# Mutating a nanobody against a zinc ribbon protein

The target was the viral late gene transcription factor 3 zinc ribbon domain-containing protein from Bacillota.

Target sequence: MKIIEDIDKNEVIINDIRIEGSIADEKCPKCNNFLILYEKYDSYFCAYCNEWTERKCSDPDCFFCKDRPKKPL

Starting nanobody, numbered sequentially rather than by an antibody scheme: QVQLVESGGALVQPGGSLRLSCAASGFPFDRIEMRWYRQAPGKEREWVAGISSKGRYTSYEDSVEGRFTISRDDARNTVYLQMNSLKPEDTAVYYCAAQERGTGPLGDDYWGQGTQVTVSS

In silico complex, binder last:
């Protein structure tokens, strides 16, 4: 897996997938790789596990949560 | 301890404008999604607008889109709601809310005490 951060554009490229985001200082509890912030969904995820590491909020109508896909990639 | 304090509510005529402020303290403001809700008498509280933790994404309930603007000032730990073209239907108590979604306990919703907005001739 190839992960490239473009700090100037606030983007992360994961293999061929480009997202608006940044590499975080926190690590995935399962694989210990650095987490990534997905700005569109205001949520952190692990690219290696392809899992969100933040829960959805308790509001079922939350803009950032209601359209957030089950898998980040 | 987390505190949210709304201000700026007033009585205004239809078509008028108001700017609400929400001063926040007690958490890392730049990691927290902020929202505005409102509750009219006899109705359930409804979501009005939201802004992402870094401020790049905003969203609005359909009836206020184009009239209301949410923004944040991370240097002052403050969220704003600019309300233009106000209608009597916008009359409500307005609340700001912070949603903490970290790896800690889920569901830590923090609310202010609200500020009254009244739109009436």

Every structure and outcome here was computed, and none was measured in an assay.

Design 1. The mutation E33->Q changed a CDR1 glutamate that lay against target F64, close to the like charge of target D42. Predicted affinity rose, and this design became the current lead. Q33 kept the F64 contact and hydrogen-bonded to D42, while binder R101 gained a salt bridge to target E54. An amide of similar size probably helped by replacing repulsion with a hydrogen bond donor.

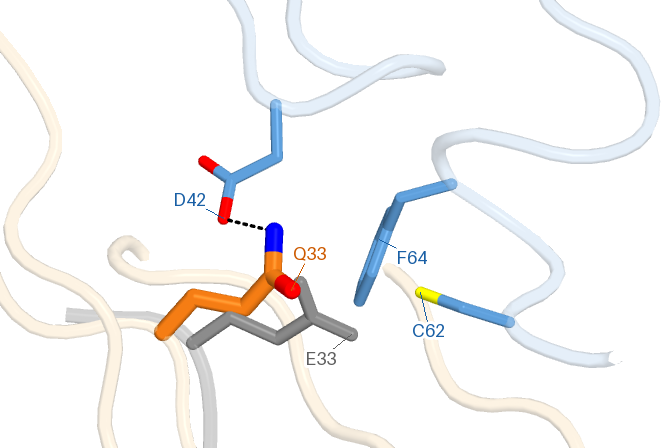
E33->Q beside target D42, C62 and F64, with the old side chain gray, the new one orange and target residues blue. In every panel, a dashed line is a polar contact in that particular model; the description keeps to bonds found in a majority of the models.

Design 2. S53->T and K54->R in CDR2 were combined with R101->K in CDR3. S53 had hydrogen-bonded to target D42, K54 had rested on target L37 and E39, and R101 had engaged target D42, S43, Y44 and E54. The predicted effect was neutral, so the current lead stayed. These conservative replacements kept most of their partners, including the salt bridge to E54, which may be why little changed.

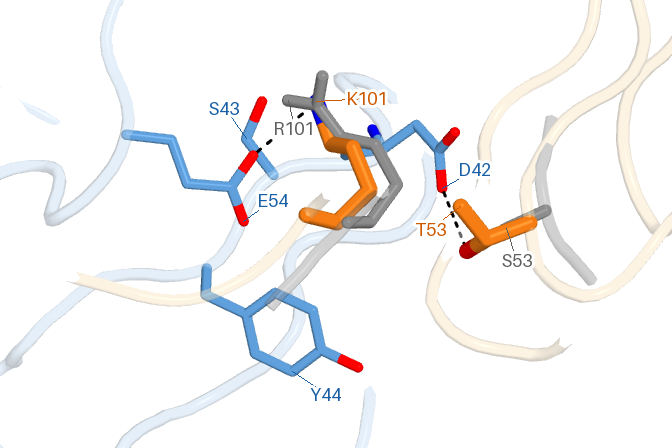
R101->K and S53->T with target D42, S43, Y44 and E54.

Design 3. T103->A trimmed a CDR3 threonine that sat against target E26. Predicted affinity held steady, and the mutation was not adopted. Alanine still touched E26 and added a hydrogen bond through its backbone, suggesting that the threonine hydroxyl and methyl were dispensable.

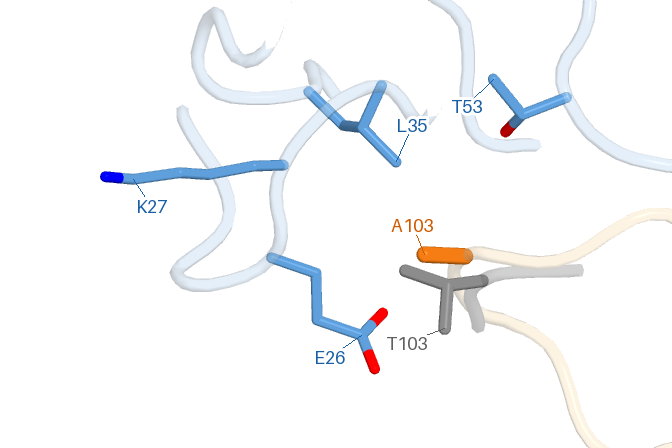
T103->A with target E26, K27, L35 and T53.

Design 4. R31->H, R56->N and G102->N altered all three CDRs. R31 had formed a salt bridge with target E26, R56 had done so with target E20 and E39, and the G102 backbone had bonded to target E54. The predicted effect was negative, and the set was discarded. The nanobody could not be placed reliably, leaving no new contacts to read. Removing positive charges that faced acidic residues was a plausible cause, though the glycine may also have mattered.

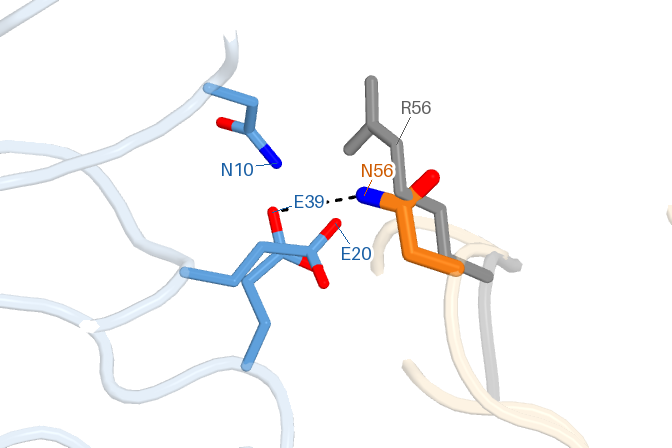
R56->N with target N10, E20 and E39.

Design 5. R56->V alone replaced the CDR2 arginine that touched target N10 and paired with target E20 and E39. Predicted affinity fell, so arginine stayed. Valine reached only E39, and neighbouring binder Y57 lost its packing against E20. This acidic patch appeared to favor a long, positive side chain over a short, nonpolar one.

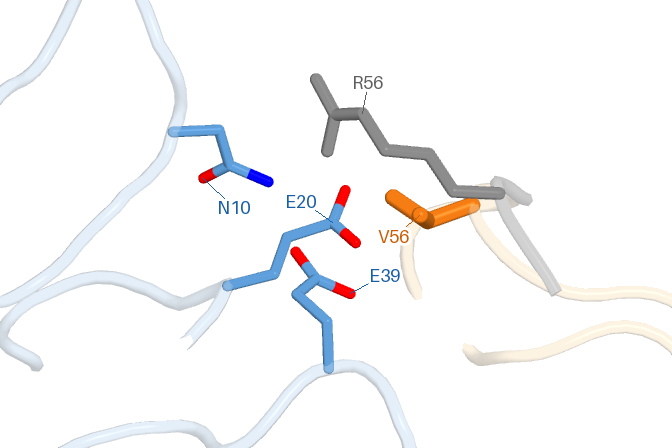
R56->V with target N10, E20 and E39.

Design 6. Y57->N and S59->I in CDR2 came with G107->W in CDR3. Y57 had hydrogen-bonded to target E20 and lain across target E39, K40 and F63. S59 had also touched F63, and the G107 backbone had bonded to target R55. Predicted affinity dropped below that of the current lead, which was retained. No dependable binding geometry emerged. Losing the broad tyrosine ring or adding bulk at the small positions could have been responsible.

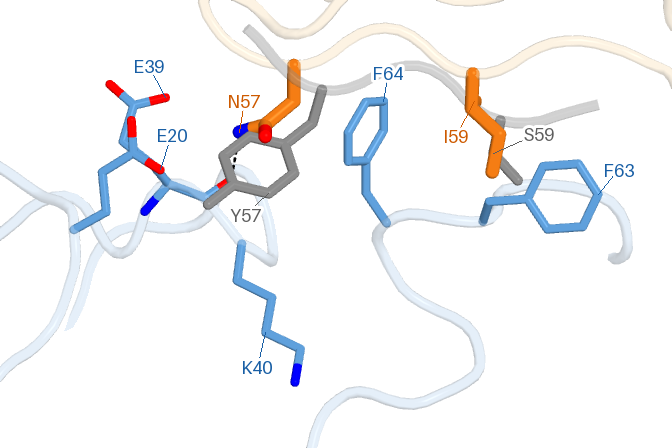
Y57->N and S59->I with target E20, E39, K40, F63 and F64.

Design 7. Y57->K, T58->R and L106->N replaced the same tyrosine and two peripheral residues: T58 had only grazed target F63, and L106 target R55. The predicted effect was negative, and none was kept. K57 formed a salt bridge with target E20, but the nanobody shifted and its R56 lost the bridge to that glutamate. R58 found no stable partner, and N106 stayed marginal. The lysine may merely have taken over an existing interaction, though its effect was not isolated.

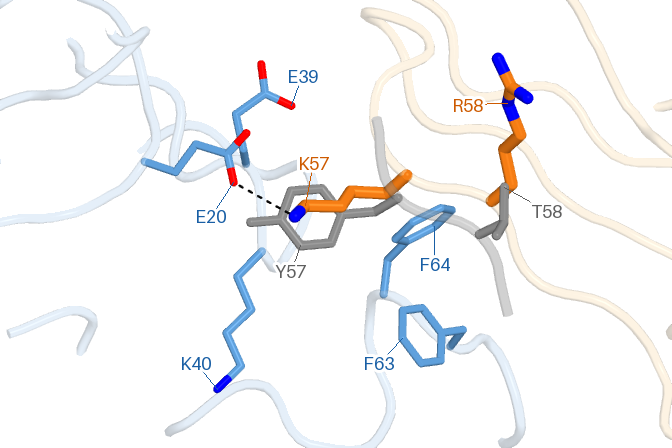
Y57->K and T58->R with target E20, E39, K40, F63 and F64.

Design 8. R56->S, L106->Q and G107->D changed the arginine paired with target E20 and E39, along with two CDR3 residues beside target R55. Predicted affinity fell, leaving the current lead in place. S56 offered a hydrogen bond to E39 in place of the salt bridges, while Q106 and D107 made no lasting contact. As in design 5, losing the arginine probably contributed.

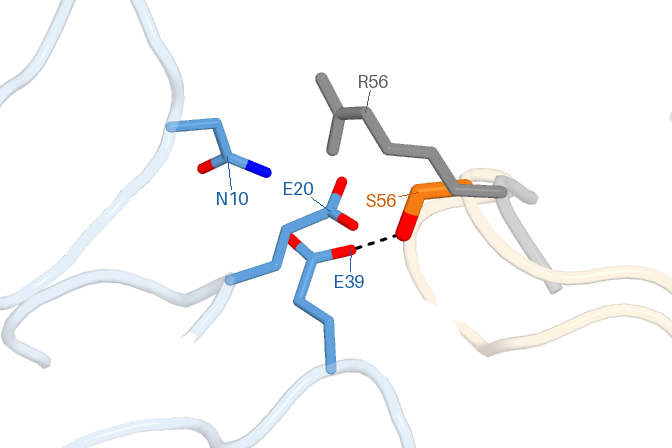
R56->S with target N10, E20 and E39.

Design 9. S53->L, T103->A and P105->A were made together. S53 had bonded to target D42 through both backbone and side chain, T103 had touched target E26, and P105 had lacked a consistent partner. Predicted affinity rose, and all three entered the current lead. L53 kept the backbone bond and nestled against target D42 and Y44. A103 added a backbone bond to E26, and A105 brushed target T53, E54 and R55. Because T103->A alone had been neutral, leucine covering the aromatic ring or a loop freed from proline seemed likelier explanations.

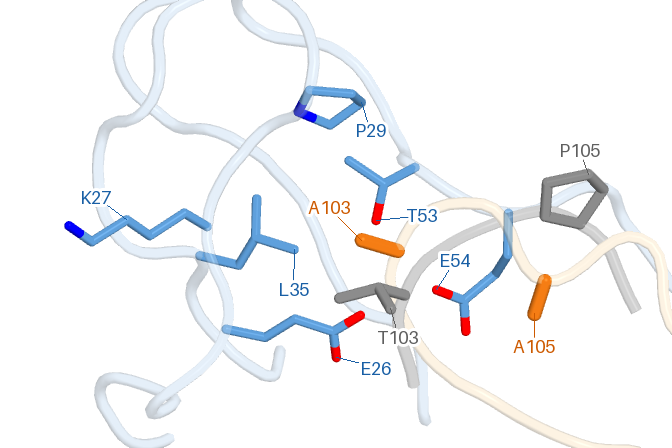
T103->A and P105->A with target E26, K27, P29, L35, T53 and E54.

Design 10. S52->Y, S59->G and A103->M changed three small residues. S52 had sat against target D42 and F64, S59 against target F63, and A103 against target E26. The predicted effect was strongly negative, and the mutations were dropped. The modelled complex was too uncertain to interpret. A tyrosine may have crowded the space that held serine, but the other mutations could not be excluded.

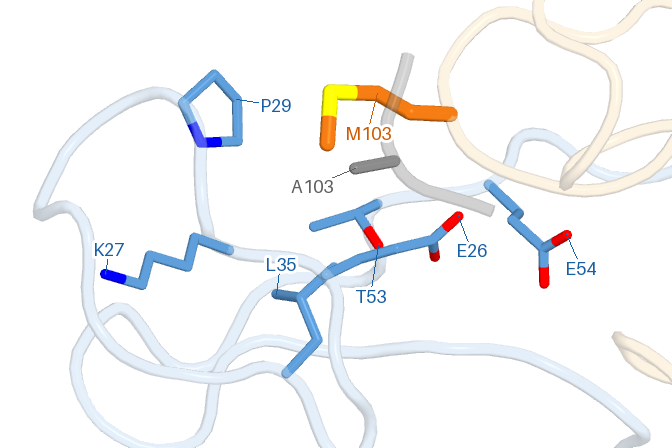
A103->M with target E26, K27, P29, L35, T53 and E54.

Design 11. S59->T added a methyl group to the CDR2 serine resting on target F63. Predicted affinity was essentially unchanged, so the current lead kept serine. Threonine made the same contact, suggesting room for a little extra bulk but no reward for it.

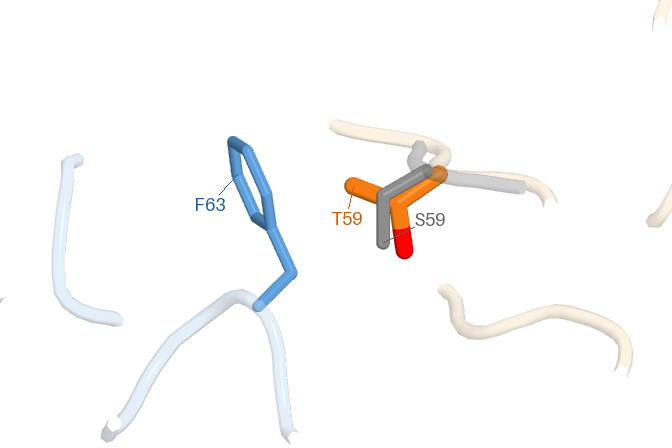
S59->T with target F63.

Design 12. K54->N shortened and neutralized the CDR2 lysine lying along target L37 and E39. Predicted affinity fell sharply, and lysine was retained. Asparagine hydrogen-bonded to E39 but lost the packing against both residues. Lysine's long hydrocarbon stem probably covered L37 while its charge suited the acidic surroundings, and a new hydrogen bond apparently could not compensate.

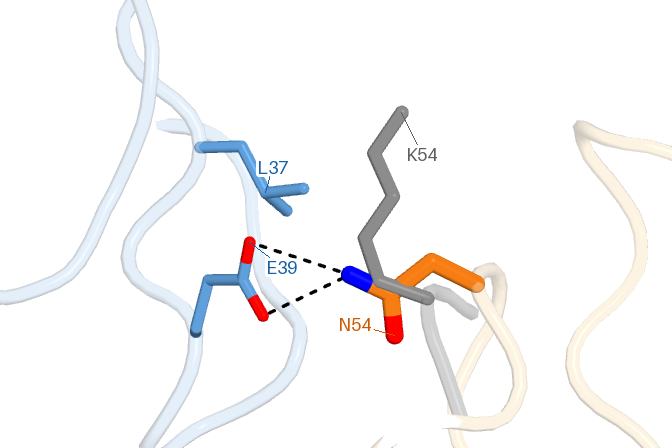
K54->N with target L37 and E39.

Design 13. R56->V, Y57->P and S59->A all lay in CDR2. R56 had paired with target E39, Y57 had contacted target E20, E39, K40 and F64, and S59 had touched target F63. A large fall in predicted affinity ruled the set out. No trustworthy placement was obtained. R56->V had already been unfavorable alone, and proline, which restricts the backbone, may have distorted the loop as well.

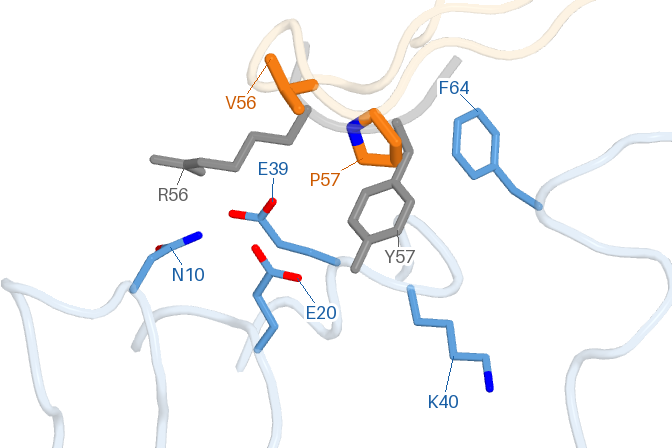
Y57->P and R56->V with target N10, E20, E39, K40 and F64.

Design 14. L53->Y put an aromatic ring in place of the leucine against target D42 and Y44. The predicted effect was negative, so leucine remained. Tyrosine kept those contacts and also reached target L37, but packing was lost between binder Q33 and target F64, binder Y57 and target K40, and binder A103 and target E26. The larger ring seemed to gain local contact at the expense of the wider fit.

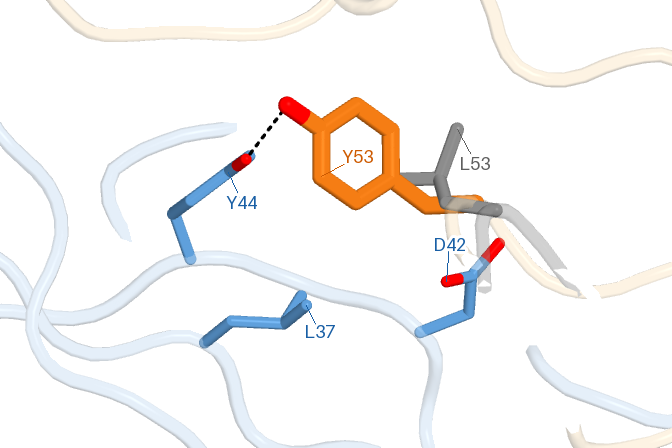
L53->Y with target L37, D42 and Y44.

Design 15. S52->N, R56->I and G102->L were combined. S52 had touched target D42 and F64, R56 had met target N10 and E39, and G102 had skimmed target E26, Y44, T53 and E54. Predicted affinity fell steeply, and the current lead stood. Without a reliable complex, contacts could not explain the result. Loss of the arginine's charge and crowding at the two small positions were both plausible.

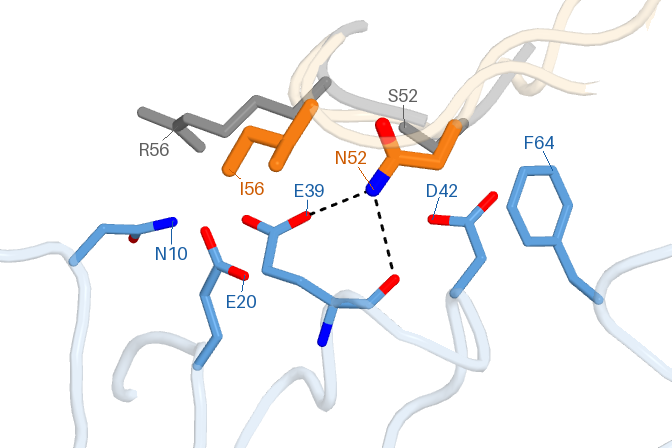
S52->N and R56->I with target N10, E20, E39, D42 and F64.

Design 16. Y57->R, R101->K and L106->D spanned CDR2 and CDR3. Y57 had hydrogen-bonded to target E20, R101 had bridged to target E54 near the like charge of target R68, and L106 had grazed target R55. The predicted effect was positive, making this the current lead. R57 formed a salt bridge with E20 while still lying against target E39, K40 and F64. K101 reproduced the arginine's contacts, D106 stayed peripheral, and binder Q99 gained a bond to the backbone of target R55. Arginine's combination of charge and a broad, flat end may have suited position 57. However, no mutation was isolated, and the lysine in design 7 suggested that charge there did not guarantee a gain.

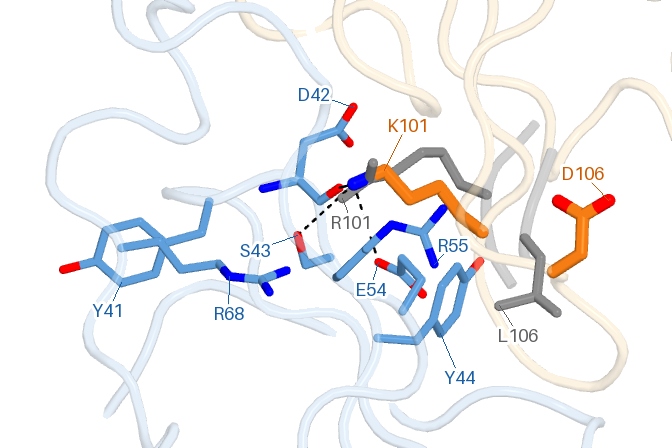
R101->K and L106->D with target D42, S43, Y44, E54, R55 and R68.

Design 17. K54->A accompanied D108->E and D109->P in CDR3. K54 had covered target L37 and E39, D108 had formed a salt bridge with target R55, and D109 had touched target C57 and hydrogen-bonded to target S58. Predicted affinity fell, and nothing was carried forward. A54 scarcely reached E39, while E108 and P109 only brushed S58. New hydrogen bonds elsewhere, including binder R31 to target Y44, apparently did not offset these losses.

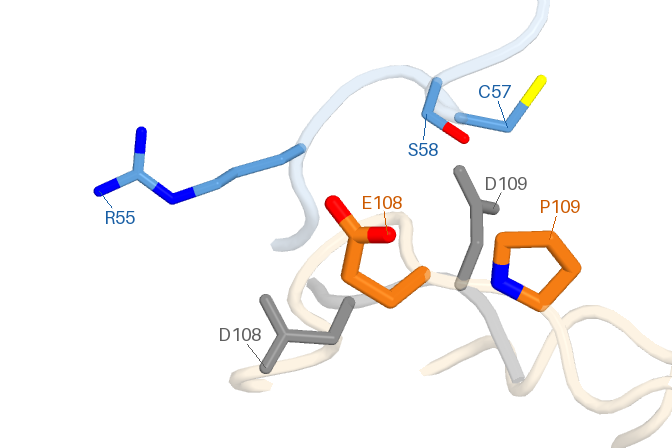
D109->P and D108->E with target R55, C57 and S58.

Design 18. Q99->Y, G104->L and D108->E enlarged three CDR3 residues. Q99 had contacted target C57 and the backbone of target R55, G104 had lacked a stable partner, and D108 had paired with R55. Predicted affinity stayed about level, so the current lead was kept. Y99 lay along target R55, K56 and C57, and the L104 backbone bonded to target E26, but E108 lost the salt bridge. Gains and losses may have cancelled.

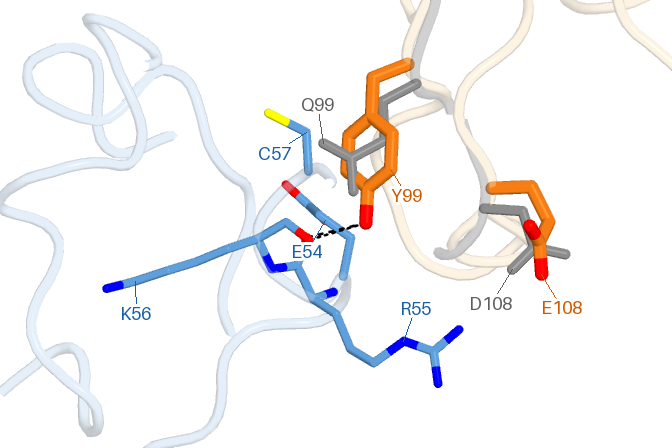
Q99->Y and D108->E with target E54, R55, K56 and C57.

Design 19. D108->E alone lengthened the acidic side chain paired with target R55. The predicted effect was neutral, and aspartate stayed. Glutamate preserved the salt bridge, so its loss in designs 17 and 18 probably depended on the accompanying mutations.

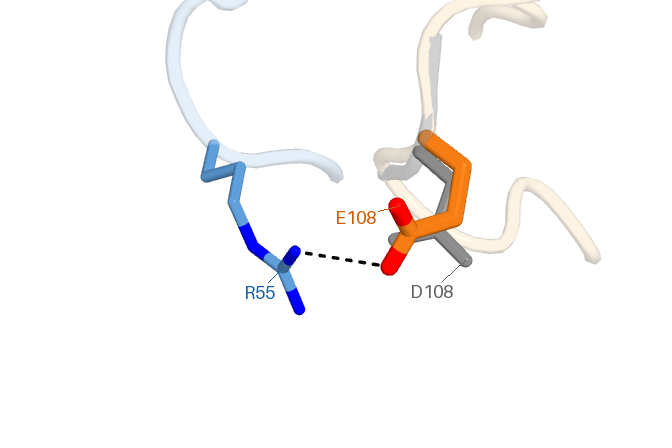
D108->E with target R55.

Design 16 was the best overall, with a confidently modelled interface and predicted affinity far above that of the starting nanobody. It carried E33->Q, S53->L, Y57->R, R101->K, T103->A, P105->A and L106->D.

Final sequence: QVQLVESGGALVQPGGSLRLSCAASGFPFDRIQMRWYRQAPGKEREWVAGISLKGRRTSYEDSVEGRFTISRDDARNTVYLQMNSLKPEDTAVYYCAAQEKGAGADGDDYWGQGTQVTVSS

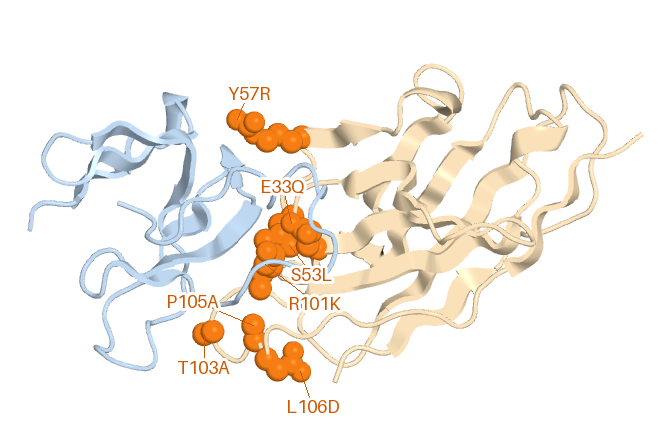
The final complex, with the target pale blue, the binder pale orange and side chains that differ from the start as orange spheres.

The predictions favored a binder that met this target's acidic residues with long, positive side chains. In CDR2, that meant lysine or arginine at 54 over target L37 and E39, R56 paired with target E39, and R57 paired with target E20. Elsewhere, binder R31 faced target E26, and lysine or arginine at 101 faced target E54. Beside target D42, binder position 33 did better with a neutral amide than with an acid.

Shape appeared to matter as well. The best design had leucine at 53 against target Y44 and small residues at binder positions 52, 59, 102 and 103, although the evidence for keeping these small came from combined mutations. Either acid served at 108 opposite target R55, while binder Q99 and D109 engaged the target loop from R55 to S58, and framework Y37 bonded to target D59.

The predictions argued against short, uncharged residues at binder positions 54 and 56 and against tyrosine at 53. Less certainly, they disfavored added bulk at 52 or 102 and proline at 57 or 109. They gave little reason to pursue a new contact at the cost of the charge pairing and close packing already in place.